User: The target is alcohol dehydrogenase from Actinomycetota.
Target sequence: MIIRECSRPSCRGEAVTTLTYDYRDSLVVVGPLSPTPEPHSYDLCAVHTDRLSAPQGWQIVRYVVAD
Starting antibody Fv: VH: QVQLVQSGAEVKKPGSSVKVSCKASGGYFSMESISWVRQAPGQGLEWMGGIAPFIDVTNYAQKFQGRVTITADESTSTAYMELSSLRSEDTAVYYCARDGSYRRSRRYGIVDANVIWGQGTTVTVSS VL: QSALTQPASVSASPGQSITISCTGTSSDSGILDYVSWYQQHPGKAPKLLIFDVTGRPSGVSHRFSGSKSGNTASLTISGLQAEDEADYYCASDAERQHYVFGTGTKVTVL

The predicted pose of the binder on its target:
């Protein structure tokens, strides 16, 4: 069984989002936890999702998947 | 224009350690997710591990667990890979790479991918 | 050893097409979900050719295409040219913390 915990060091929170980078548009893209682990992505708990901030020149895009 | 410039070639004795640097320029370092890949002479590519400073995550390939340490110094925009207890089979070219391959949600899609490689650092381990 | 196996070499004449296979050693259907392909000329760093099984980076020739079926991913080079003579590697993240390269394929242009 794959354990989906927050990727942050020392965090024991359950992951609820998946974070990826978009280097072309300088975006940090955060959405609902992916169905399976994805390459070049990271999982975050709700607390760390809410605390994200981007450096100057980057944006954080948060989305919800519509069915 | 991100560039990755690596430290120079090294000659090491068995049992010692090597620390290779990878300086990023032209980008914002905390966003540089850096991987380390090596290639022994006449051999294939071998992933060693990587670091994502923005989220403070470091991963290691099982083969190198316990011998490799990957770190980043944001003040100098430099990533490091240190390999300890060197053996002759550790003779290789060591690359750092910023992996720009990524997957987004269905709404945003995958737009493009660009992997930036350092020039490579030759490490020779010999008696 | 490597979870991804490639033929050691493939050769063809200019203008022909070749296909390089990348076969997983496990029947786990996730191992090839996110396959990349790299080209490496002697003495140079690798270059990304294909990401996410079929995606082609900007600036990469349409002669390169990727696909997968079952437990095998494939890179096809059509209209083979002299500069395509190089080593080619598939790569996959079978688990997020366990990235792996394939065994590599030398392509020779006759």
């Amino acid at each position: 069984m794959i354990i989906r915990e927050c990727s942050r060091p020392s965090c024991r929170g359950e992951a609820v989002t998946t974070l990826t980078y978009d280097y072309r548009d300088s975006l940090v893209v955060v959405g609902p936890l992916s169905p399976t682990p994805e390459p070049h992505s990271y999982d975050l708990c709700a607390v760390h999702t809410d605390r994200l901030s981007a450096p100057q020149g980057w944006q954080i895009v948060r989305y919800v998947v519509a069915d | 224009q991100v560039q990755l410039v690596q430290s120079g070639a090294e000659v090491k004795k068995p049992g010692s350690s090597v620390k290779v640097s990878c300086k990023a320029s032209g980008g914002y370092f905390s966003m540089e997710s850096i991987s380390w890949v090596r290639q022994a002479p006449g051999q294939g590519l071998e992933w060693m591990g990587g670091i994502a400073p923005f989220i403070d995550v470091t991963n290691y390939a099982q083969k190198f667990q316990g011998r490799v340490t990957i770190t980043a110094d944001e003040s100098t925009s430099t990533a490091y890979m240190e390999l300890s207890s060197l053996r002759s089979e550790d003779t290789a070219v060591y690359y750092c790479a910023r992996d720009g391959s990524y997957r987004r949600s269905r709404r945003y899609g995958i737009v493009d991918a660009n992997v930036i490689w350092g020039q490579g650092t030759t490490v020779t381990v010999s008696s | 050893q490597s979870a991804l196996t490639q033929p050691a070499s493939v050769s063809a004449s200019p203008g022909q097409s070749i296909t390089i296979s990348c076969t997983g050693t496990s029947s786990d259907s996730g191992i090839l979900d996110y396959v990349s392909w790299y080209q490496q000329h002697p003495g140079k760093a690798p270059k990304l050719l294909i990401f996410d099984v079929t995606g082609r980076p900007s600036g990469v020739s349409h002669r390169f295409s990727g696909s997968k079926s079952g437990n095998t991913a494939s890179l096809t080079i059509s209209g083979l040219q002299a500069e395509d003579e190089a080593d080619y590697y598939c790569a996959s993240d079978a688990e997020r913390q366990h990235y792996v390269f394939g065994t590599g394929t030398k392509v020779t242009v006759l």
Every structure and outcome here is computed by a prediction model, and none is measured.

Numbering each chain sequentially, the first trial is heavy F54K/G100S. Phe54 lies against target Tyr21, Val28, Leu52 and Ser53, while Gly100 grazes target Tyr23. What is the predicted effect on binding?

Model: Decline. The model cannot place this variant with confidence, so the starting design stays. A charged lysine probably suits that largely hydrophobic patch poorly, though the serine may contribute too.

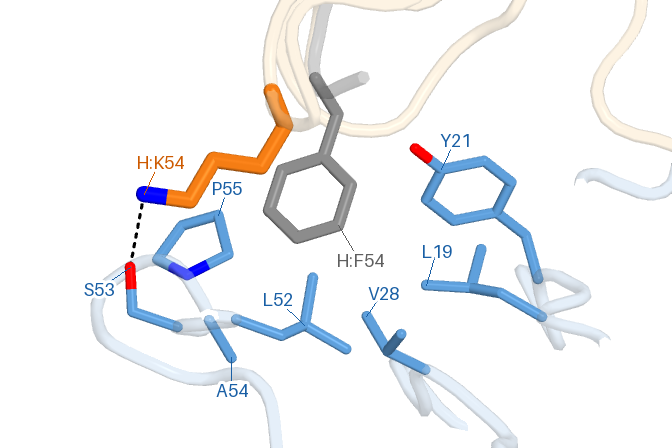
Heavy F54K near target Tyr21, Val28 and Leu52, with the old side chain gray, the new one orange and target residues blue. In every panel, a dashed line is a polar contact in that particular model; the text counts only contacts that most of the models share.

User: Heavy E32L/F54Y/G100Y changes the same two positions plus Glu32, which brushes target Tyr23. True or false: it is predicted to outperform the starting design.

Model: True, and it becomes the best design so far. Tyr54 keeps the phenylalanine's contacts and adds a hydrogen bond to the backbone of target Ser53. Tyr100 reaches target His40, while Leu32 remains marginal. Neighboring heavy Ser101 now bonds to the backbone of target Tyr21. Either tyrosine could be helping, but no mutation is isolated.

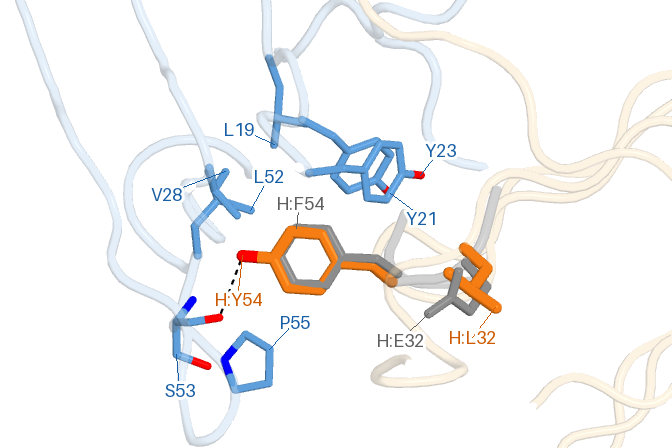
Heavy F54Y and E32L with target Tyr21, Tyr23, Val28, Leu52 and Ser53.

User: How would predicted binding shift with heavy S105T and light Y99S? Ser105 skims target Tyr63 and Asp67, and Tyr99 rests on target His40.

Model: It is predicted to strengthen, so both carry forward. Thr105 settles against target Asp67, while light Ser99 makes no lasting contact. Heavy Ile55 also loses a backbone hydrogen bond to target Arg8. These contacts do not readily explain the gain.

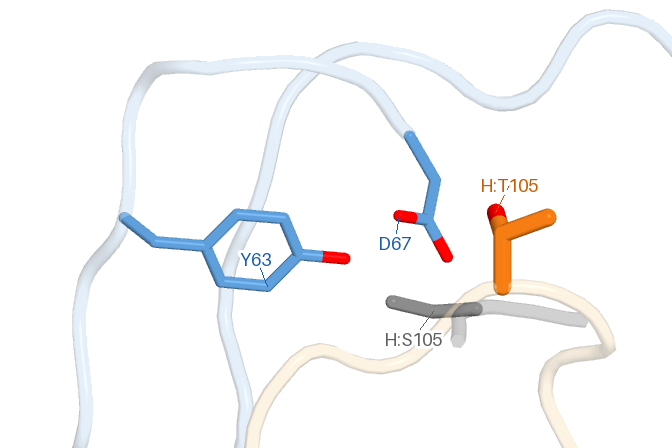
Heavy S105T beside target Tyr63 and Asp67.

User: Is heavy Y28F/T105Y with light S99N predicted to bind better or worse than the best design so far? Tyr28 touches target Pro55, Thr105 touches target Asp67, and Ser99 has no steady partner.

Model: Worse, by prediction, so it is dropped. Phe28 adds target Trp58, and Tyr105 spreads over target Gly31, Pro32, Tyr63 and Ala66, bonding to the Pro32 backbone. Asn99 stays unengaged. Meanwhile, heavy Asp99 loses its hydrogen bond to target His40, and heavy Tyr100 leaves target Pro39. Extra contact at the edge may not repay those losses.

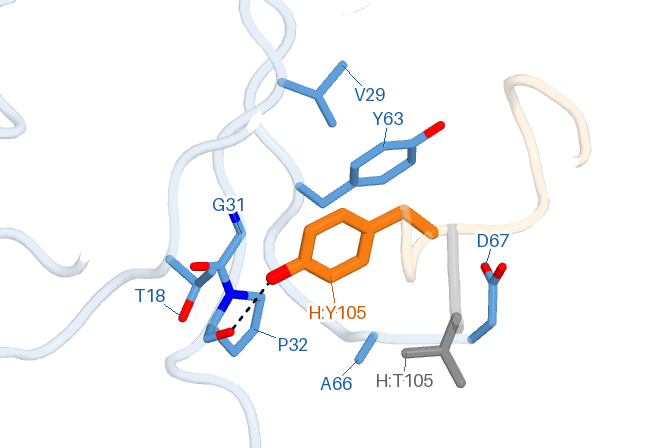
Heavy T105Y with target Gly31, Pro32, Tyr63, Ala66 and Asp67.

User: Gain, loss or no change from heavy I55P/S101R? Ile55 leans on target Tyr42, and Ser101 sits against target Tyr21, bonding to its backbone.

Model: A large predicted loss, and neither is kept. Pro55 still meets target Tyr42 and makes a backbone bond to Arg8, but Arg101 turns to target His40. The pose shifts, and heavy Ser33 loses its hydrogen bonds to target Tyr23 and Tyr42. Arginine may be too large for the serine's place, or proline may distort its loop.

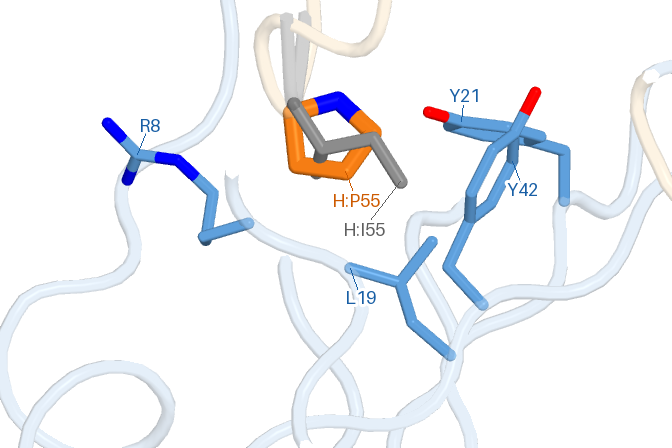
Heavy I55P with target Arg8, Leu19, Tyr21 and Tyr42.

User: Does heavy S30R/A52N enhance predicted binding? Ser30 has no regular contact, and Ala52 touches target Tyr42.

Model: Yes, the model expects it to, and this is now the best design so far. Asn52 nestles against target Tyr21 and Tyr42 and hydrogen-bonds to both. A compact amide suits tyrosines, which offer polar hydroxyls as well as flat rings. Arg30 finds no steady partner, so Asn52 is the likelier cause, although it is not tested alone.

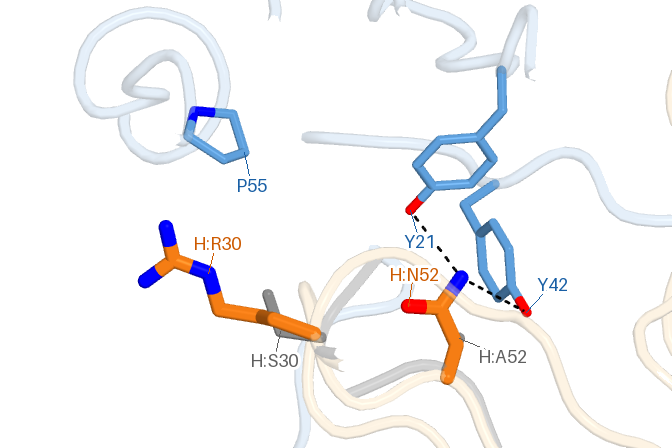
Heavy A52N and S30R with target Tyr21, Tyr42 and Pro55.

User: In heavy Y100E/R104Y, the old Tyr100 covers target Pro39 and His40, and Arg104 only grazes target Glu38. How would you sum up the computed effect on binding?

Model: A steep predicted decline, so it is discarded. Glu100 moves to target Tyr23, Tyr104 holds no contact, and the pose changes. Hydrogen bonds go from heavy Ser33, heavy Ser101 and light Arg96. Losing the ring against Pro39 and His40 may be responsible, as may making the loop more negative near target Glu38.

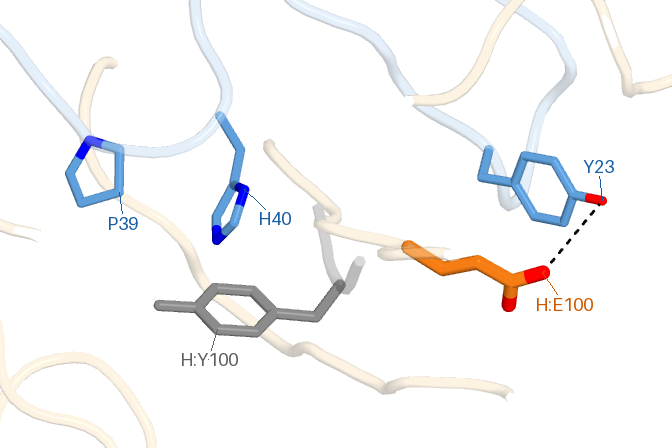
Heavy Y100E with target Tyr23, Pro39 and His40.

User: Now consider heavy Y54T/Y108V with light R96L. Tyr54 contacts target Leu19, Tyr21, Val28, Leu52 and Ser53, and Tyr108 meets target Val61. Arg96 touches target Pro37, bonds to His40 and Ser41, and forms a salt bridge with Asp43, though it is near the like-charged Arg4. True or false: the variant would outperform the best design so far.

Model: False, it is predicted to fall far short and is set aside. Thr54 offers only a hydrogen bond to target Tyr21, Val108 loses touch, and Leu96 retains just target Pro37. Removing both the aromatic cover and the arginine's polar network probably outweighs any relief from charge repulsion, but their shares cannot be separated.

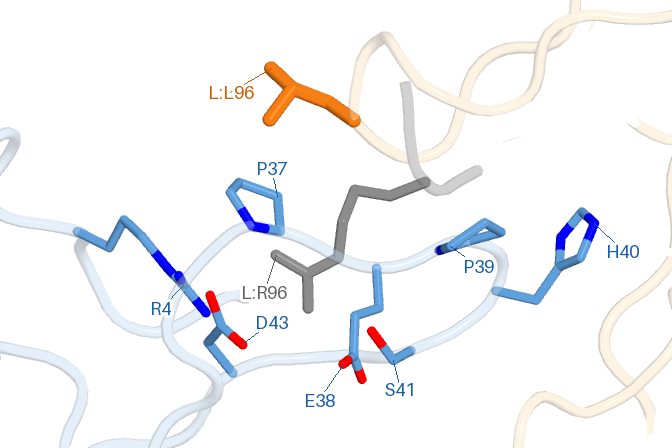
Light R96L with target Arg4, Pro37, His40, Ser41 and Asp43.

User: How would modelled binding respond to heavy Y54W/R104K? Tyr54 occupies that same patch, and Arg104 is at the fringe of target Glu38.

Model: It would likely weaken in the model, so Tyr54 and Arg104 stay. Trp54 preserves contact with target Leu19, Val28 and Leu52 and the bond to Ser53, but loses Tyr21. Lys104 is as peripheral as the arginine. The patch may fit a single ring better than a bulkier double one.

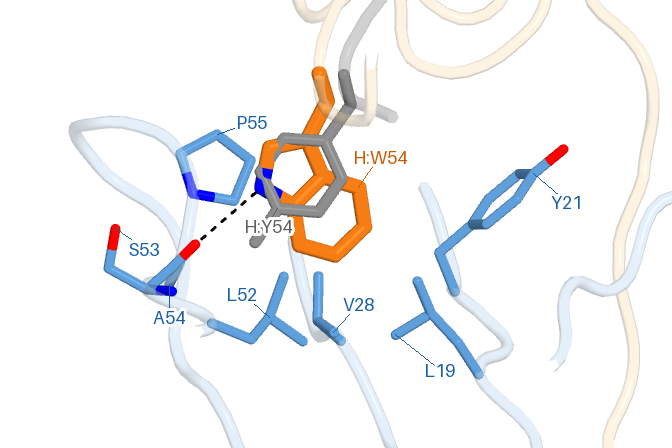
Heavy Y54W with target Leu19, Tyr21, Val28, Leu52 and Ser53.

User: Is heavy D99E with light Q97Y expected to bind better or worse? Asp99 sits against target His40, while Gln97 lies on target Tyr42 and bonds to the Ser41 backbone.

Model: The prediction is worse, and the pair is dropped. Tyr97 keeps the glutamine's contacts and adds a hydrogen bond to target Ser7, but Glu99 only brushes target Tyr23 and His40. Heavy Ser33 loses its backbone bond to target Tyr23, and heavy Tyr100 leaves target Pro39. Either larger side chain could be unsettling its neighbors.

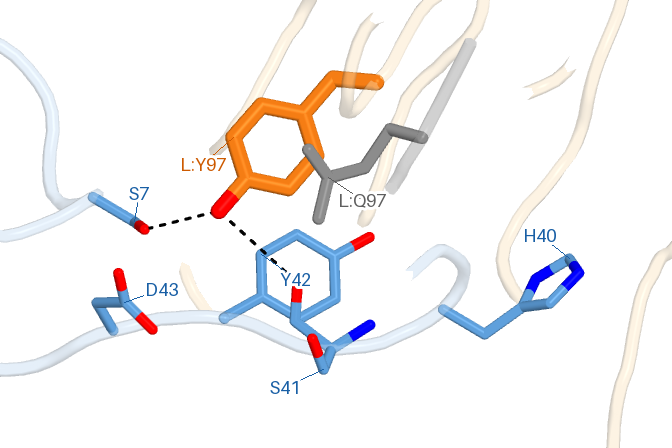
Light Q97Y with target Ser7, Ser41 and Tyr42.

User: Is heavy A113W with light Y34A a gain, a loss or no change? Ala113 has no stable contact, and Tyr34 lies along target Glu38 and Pro39.

Model: A computed loss, so neither carries forward. Trp113 reaches target His40, and Ala34 keeps only target Pro39. The binder repositions, with heavy Tyr100 losing both residues and heavy Met31 losing its backbone bond to target Tyr23. The tryptophan may displace Tyr100, while the alanine gives this target loop less support.

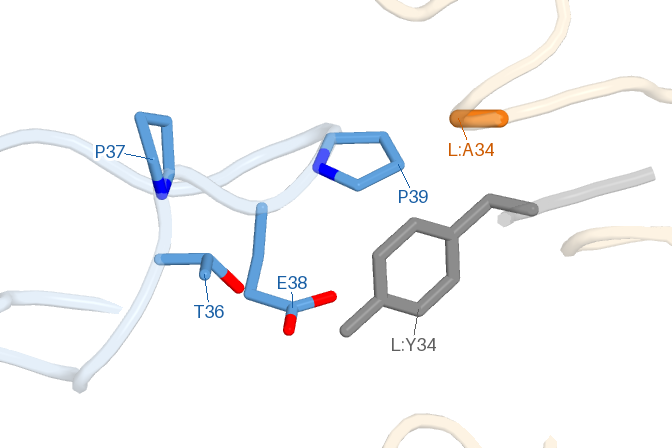
Light Y34A with target Thr36, Pro37, Glu38 and Pro39.

User: Is heavy I55S with light D93Y expected to enhance binding? Ile55 contacts target Arg8 and Tyr42, with a backbone bond to Arg8, and Asp93 touches target Pro39.

Model: No, predicted binding falls sharply, and the variant is discarded. No reliable pose emerges, so the cause is uncertain. Serine may leave too little hydrophobic surface against target Tyr42, or tyrosine may crowd target Pro39.

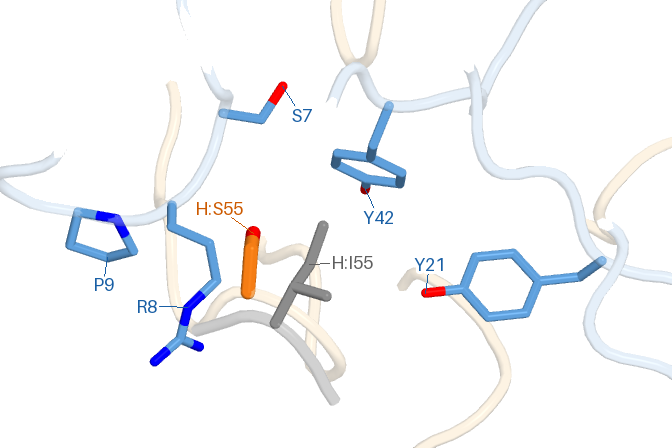
Heavy I55S, laid onto the earlier design's pose, with target Arg8, Pro9, Tyr21 and Tyr42.

User: Heavy Y108G with light Q97Y replaces the tyrosine on target Val61 and the glutamine on target Ser41 and Tyr42. What is the forecast for binding?

Model: Decline, so the best design so far stands. Gly108 has no lasting contact. Tyr97 stays on target Tyr42 but trades the Ser41 backbone bond for one to Ser7. Heavy Arg104 gains a salt bridge to target Glu38, which apparently does not make up for these changes.

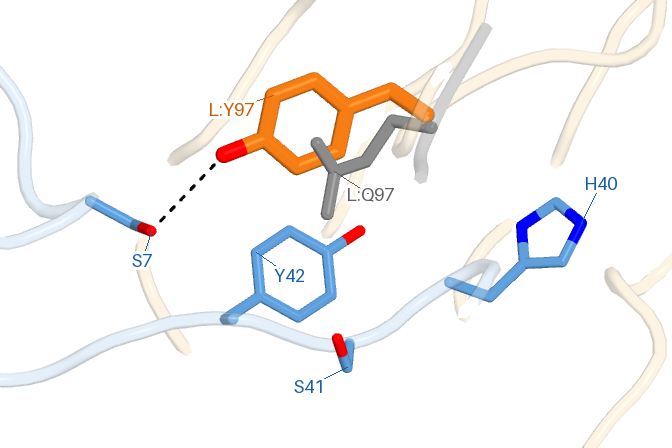
Light Q97Y with target Ser7, His40, Ser41 and Tyr42.

User: True or false: heavy I55L/D112S would outperform the best design so far. Ile55 is against target Arg8 and Tyr42, and Asp112 just reaches target Arg24.

Model: True in the model, and both are adopted. Leu55 keeps the isoleucine's contacts and extends to target Leu19, plausibly because it branches farther from the backbone. Ser112 remains marginal. Heavy Arg103 gains a salt bridge to target Asp25, and heavy Ser101 moves its hydrogen bond from the backbone of target Tyr21 to that of Tyr23. Either mutation could contribute.

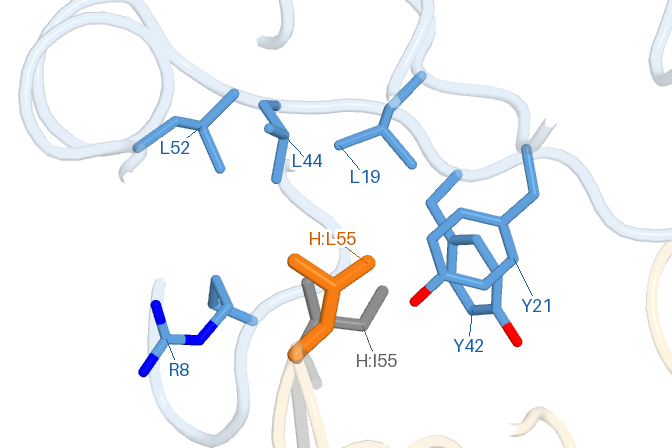
Heavy I55L with target Arg8, Leu19, Tyr21 and Tyr42.

User: How would computed binding shift with heavy L55I and light Q97Y? Leu55 spans target Arg8, Leu19 and Tyr42, and Gln97 still meets target Ser41 and Tyr42.

Model: It is expected to weaken, so Leu55 and Gln97 remain. Ile55 holds only target Tyr42, and Tyr97 again bonds to target Ser7 in place of Ser41. Light Arg96 also loses its backbone bond to target His40. This fits a preference for leucine, but the accompanying tyrosine prevents a clean comparison.

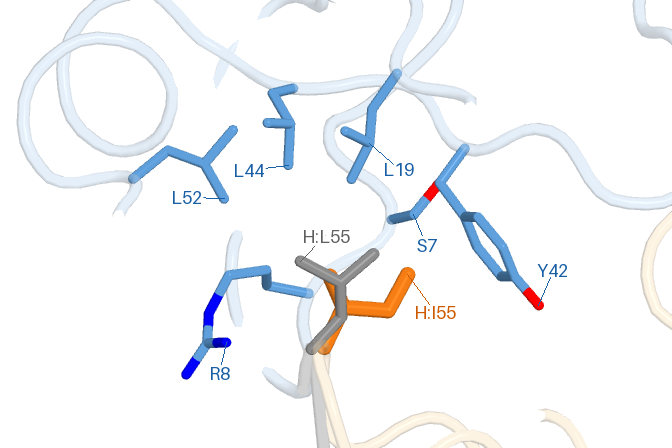
Heavy L55I with target Arg8, Leu19 and Tyr42.

User: Is heavy S101F with light Q97Y predicted to bind better or worse? Ser101 touches target Tyr21 and Tyr23 and bonds to the Tyr23 backbone, while Gln97 has the same partners as before.

Model: Far worse, according to the prediction, and it is not kept. Phe101 touches both tyrosines but cannot supply the serine's hydrogen bond, and Tyr97 again swaps target Ser41 for Ser7. The pose moves, pulling heavy Tyr28 off target Pro55 and breaking heavy Ser33's bond to target Tyr23. Together with the arginine variant, this suggests that heavy position 101 needs a small polar residue.

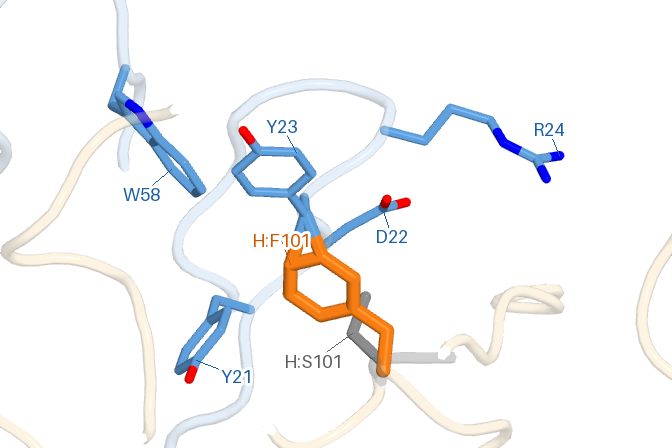
Heavy S101F with target Tyr21, Asp22, Tyr23 and Trp58.

User: Which design is best overall?

Model: The one carrying heavy S30R/E32L/A52N/F54Y/I55L/G100Y/S105T/D112S and light Y99S. It is predicted to bind far better than the start, with a confidently modelled interface.
Its sequence: VH: QVQLVQSGAEVKKPGSSVKVSCKASGGYFRMLSISWVRQAPGQGLEWMGGINPYLDVTNYAQKFQGRVTITADESTSTAYMELSSLRSEDTAVYYCARDYSYRRTRRYGIVSANVIWGQGTTVTVSS VL: QSALTQPASVSASPGQSITISCTGTSSDSGILDYVSWYQQHPGKAPKLLIFDVTGRPSGVSHRFSGSKSGNTASLTISGLQAEDEADYYCASDAERQHSVFGTGTKVTVL

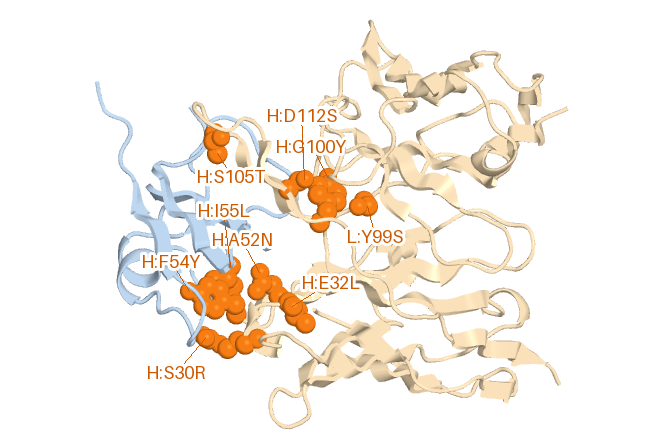
The final complex, with the target pale blue, the binder pale orange and side chains that differ from the start as orange spheres.

User: What does this target want from a binder?

Model: The predictions favor a close fit around target Tyr21, Tyr23 and Tyr42. That means a small amide at heavy 52 to bond with Tyr21 and Tyr42, tyrosine at heavy 54 to cover Val28 and Leu52 and bond to Ser53, and leucine at heavy 55 to reach Leu19. Heavy Met31 and Ser33 hold the Tyr23 backbone, joined by the small hydroxyl of heavy Ser101.

Along target Pro37 to Asp43, they favor the rings of heavy Tyr100 and light Tyr34, the short heavy Asp99, light Arg96 for its salt bridge, and light Gln97 for its bond to Ser41. Heavy Arg103 complements the acidic target Asp22 and Asp25.

They disfavor lysine, threonine or tryptophan at heavy 54, proline or serine at heavy 55, bulk at heavy 101, and tyrosine at light 97. Added contacts tend not to pay when established hydrogen bonds are lost. Since every trial combines mutations, each single-position preference remains an inference.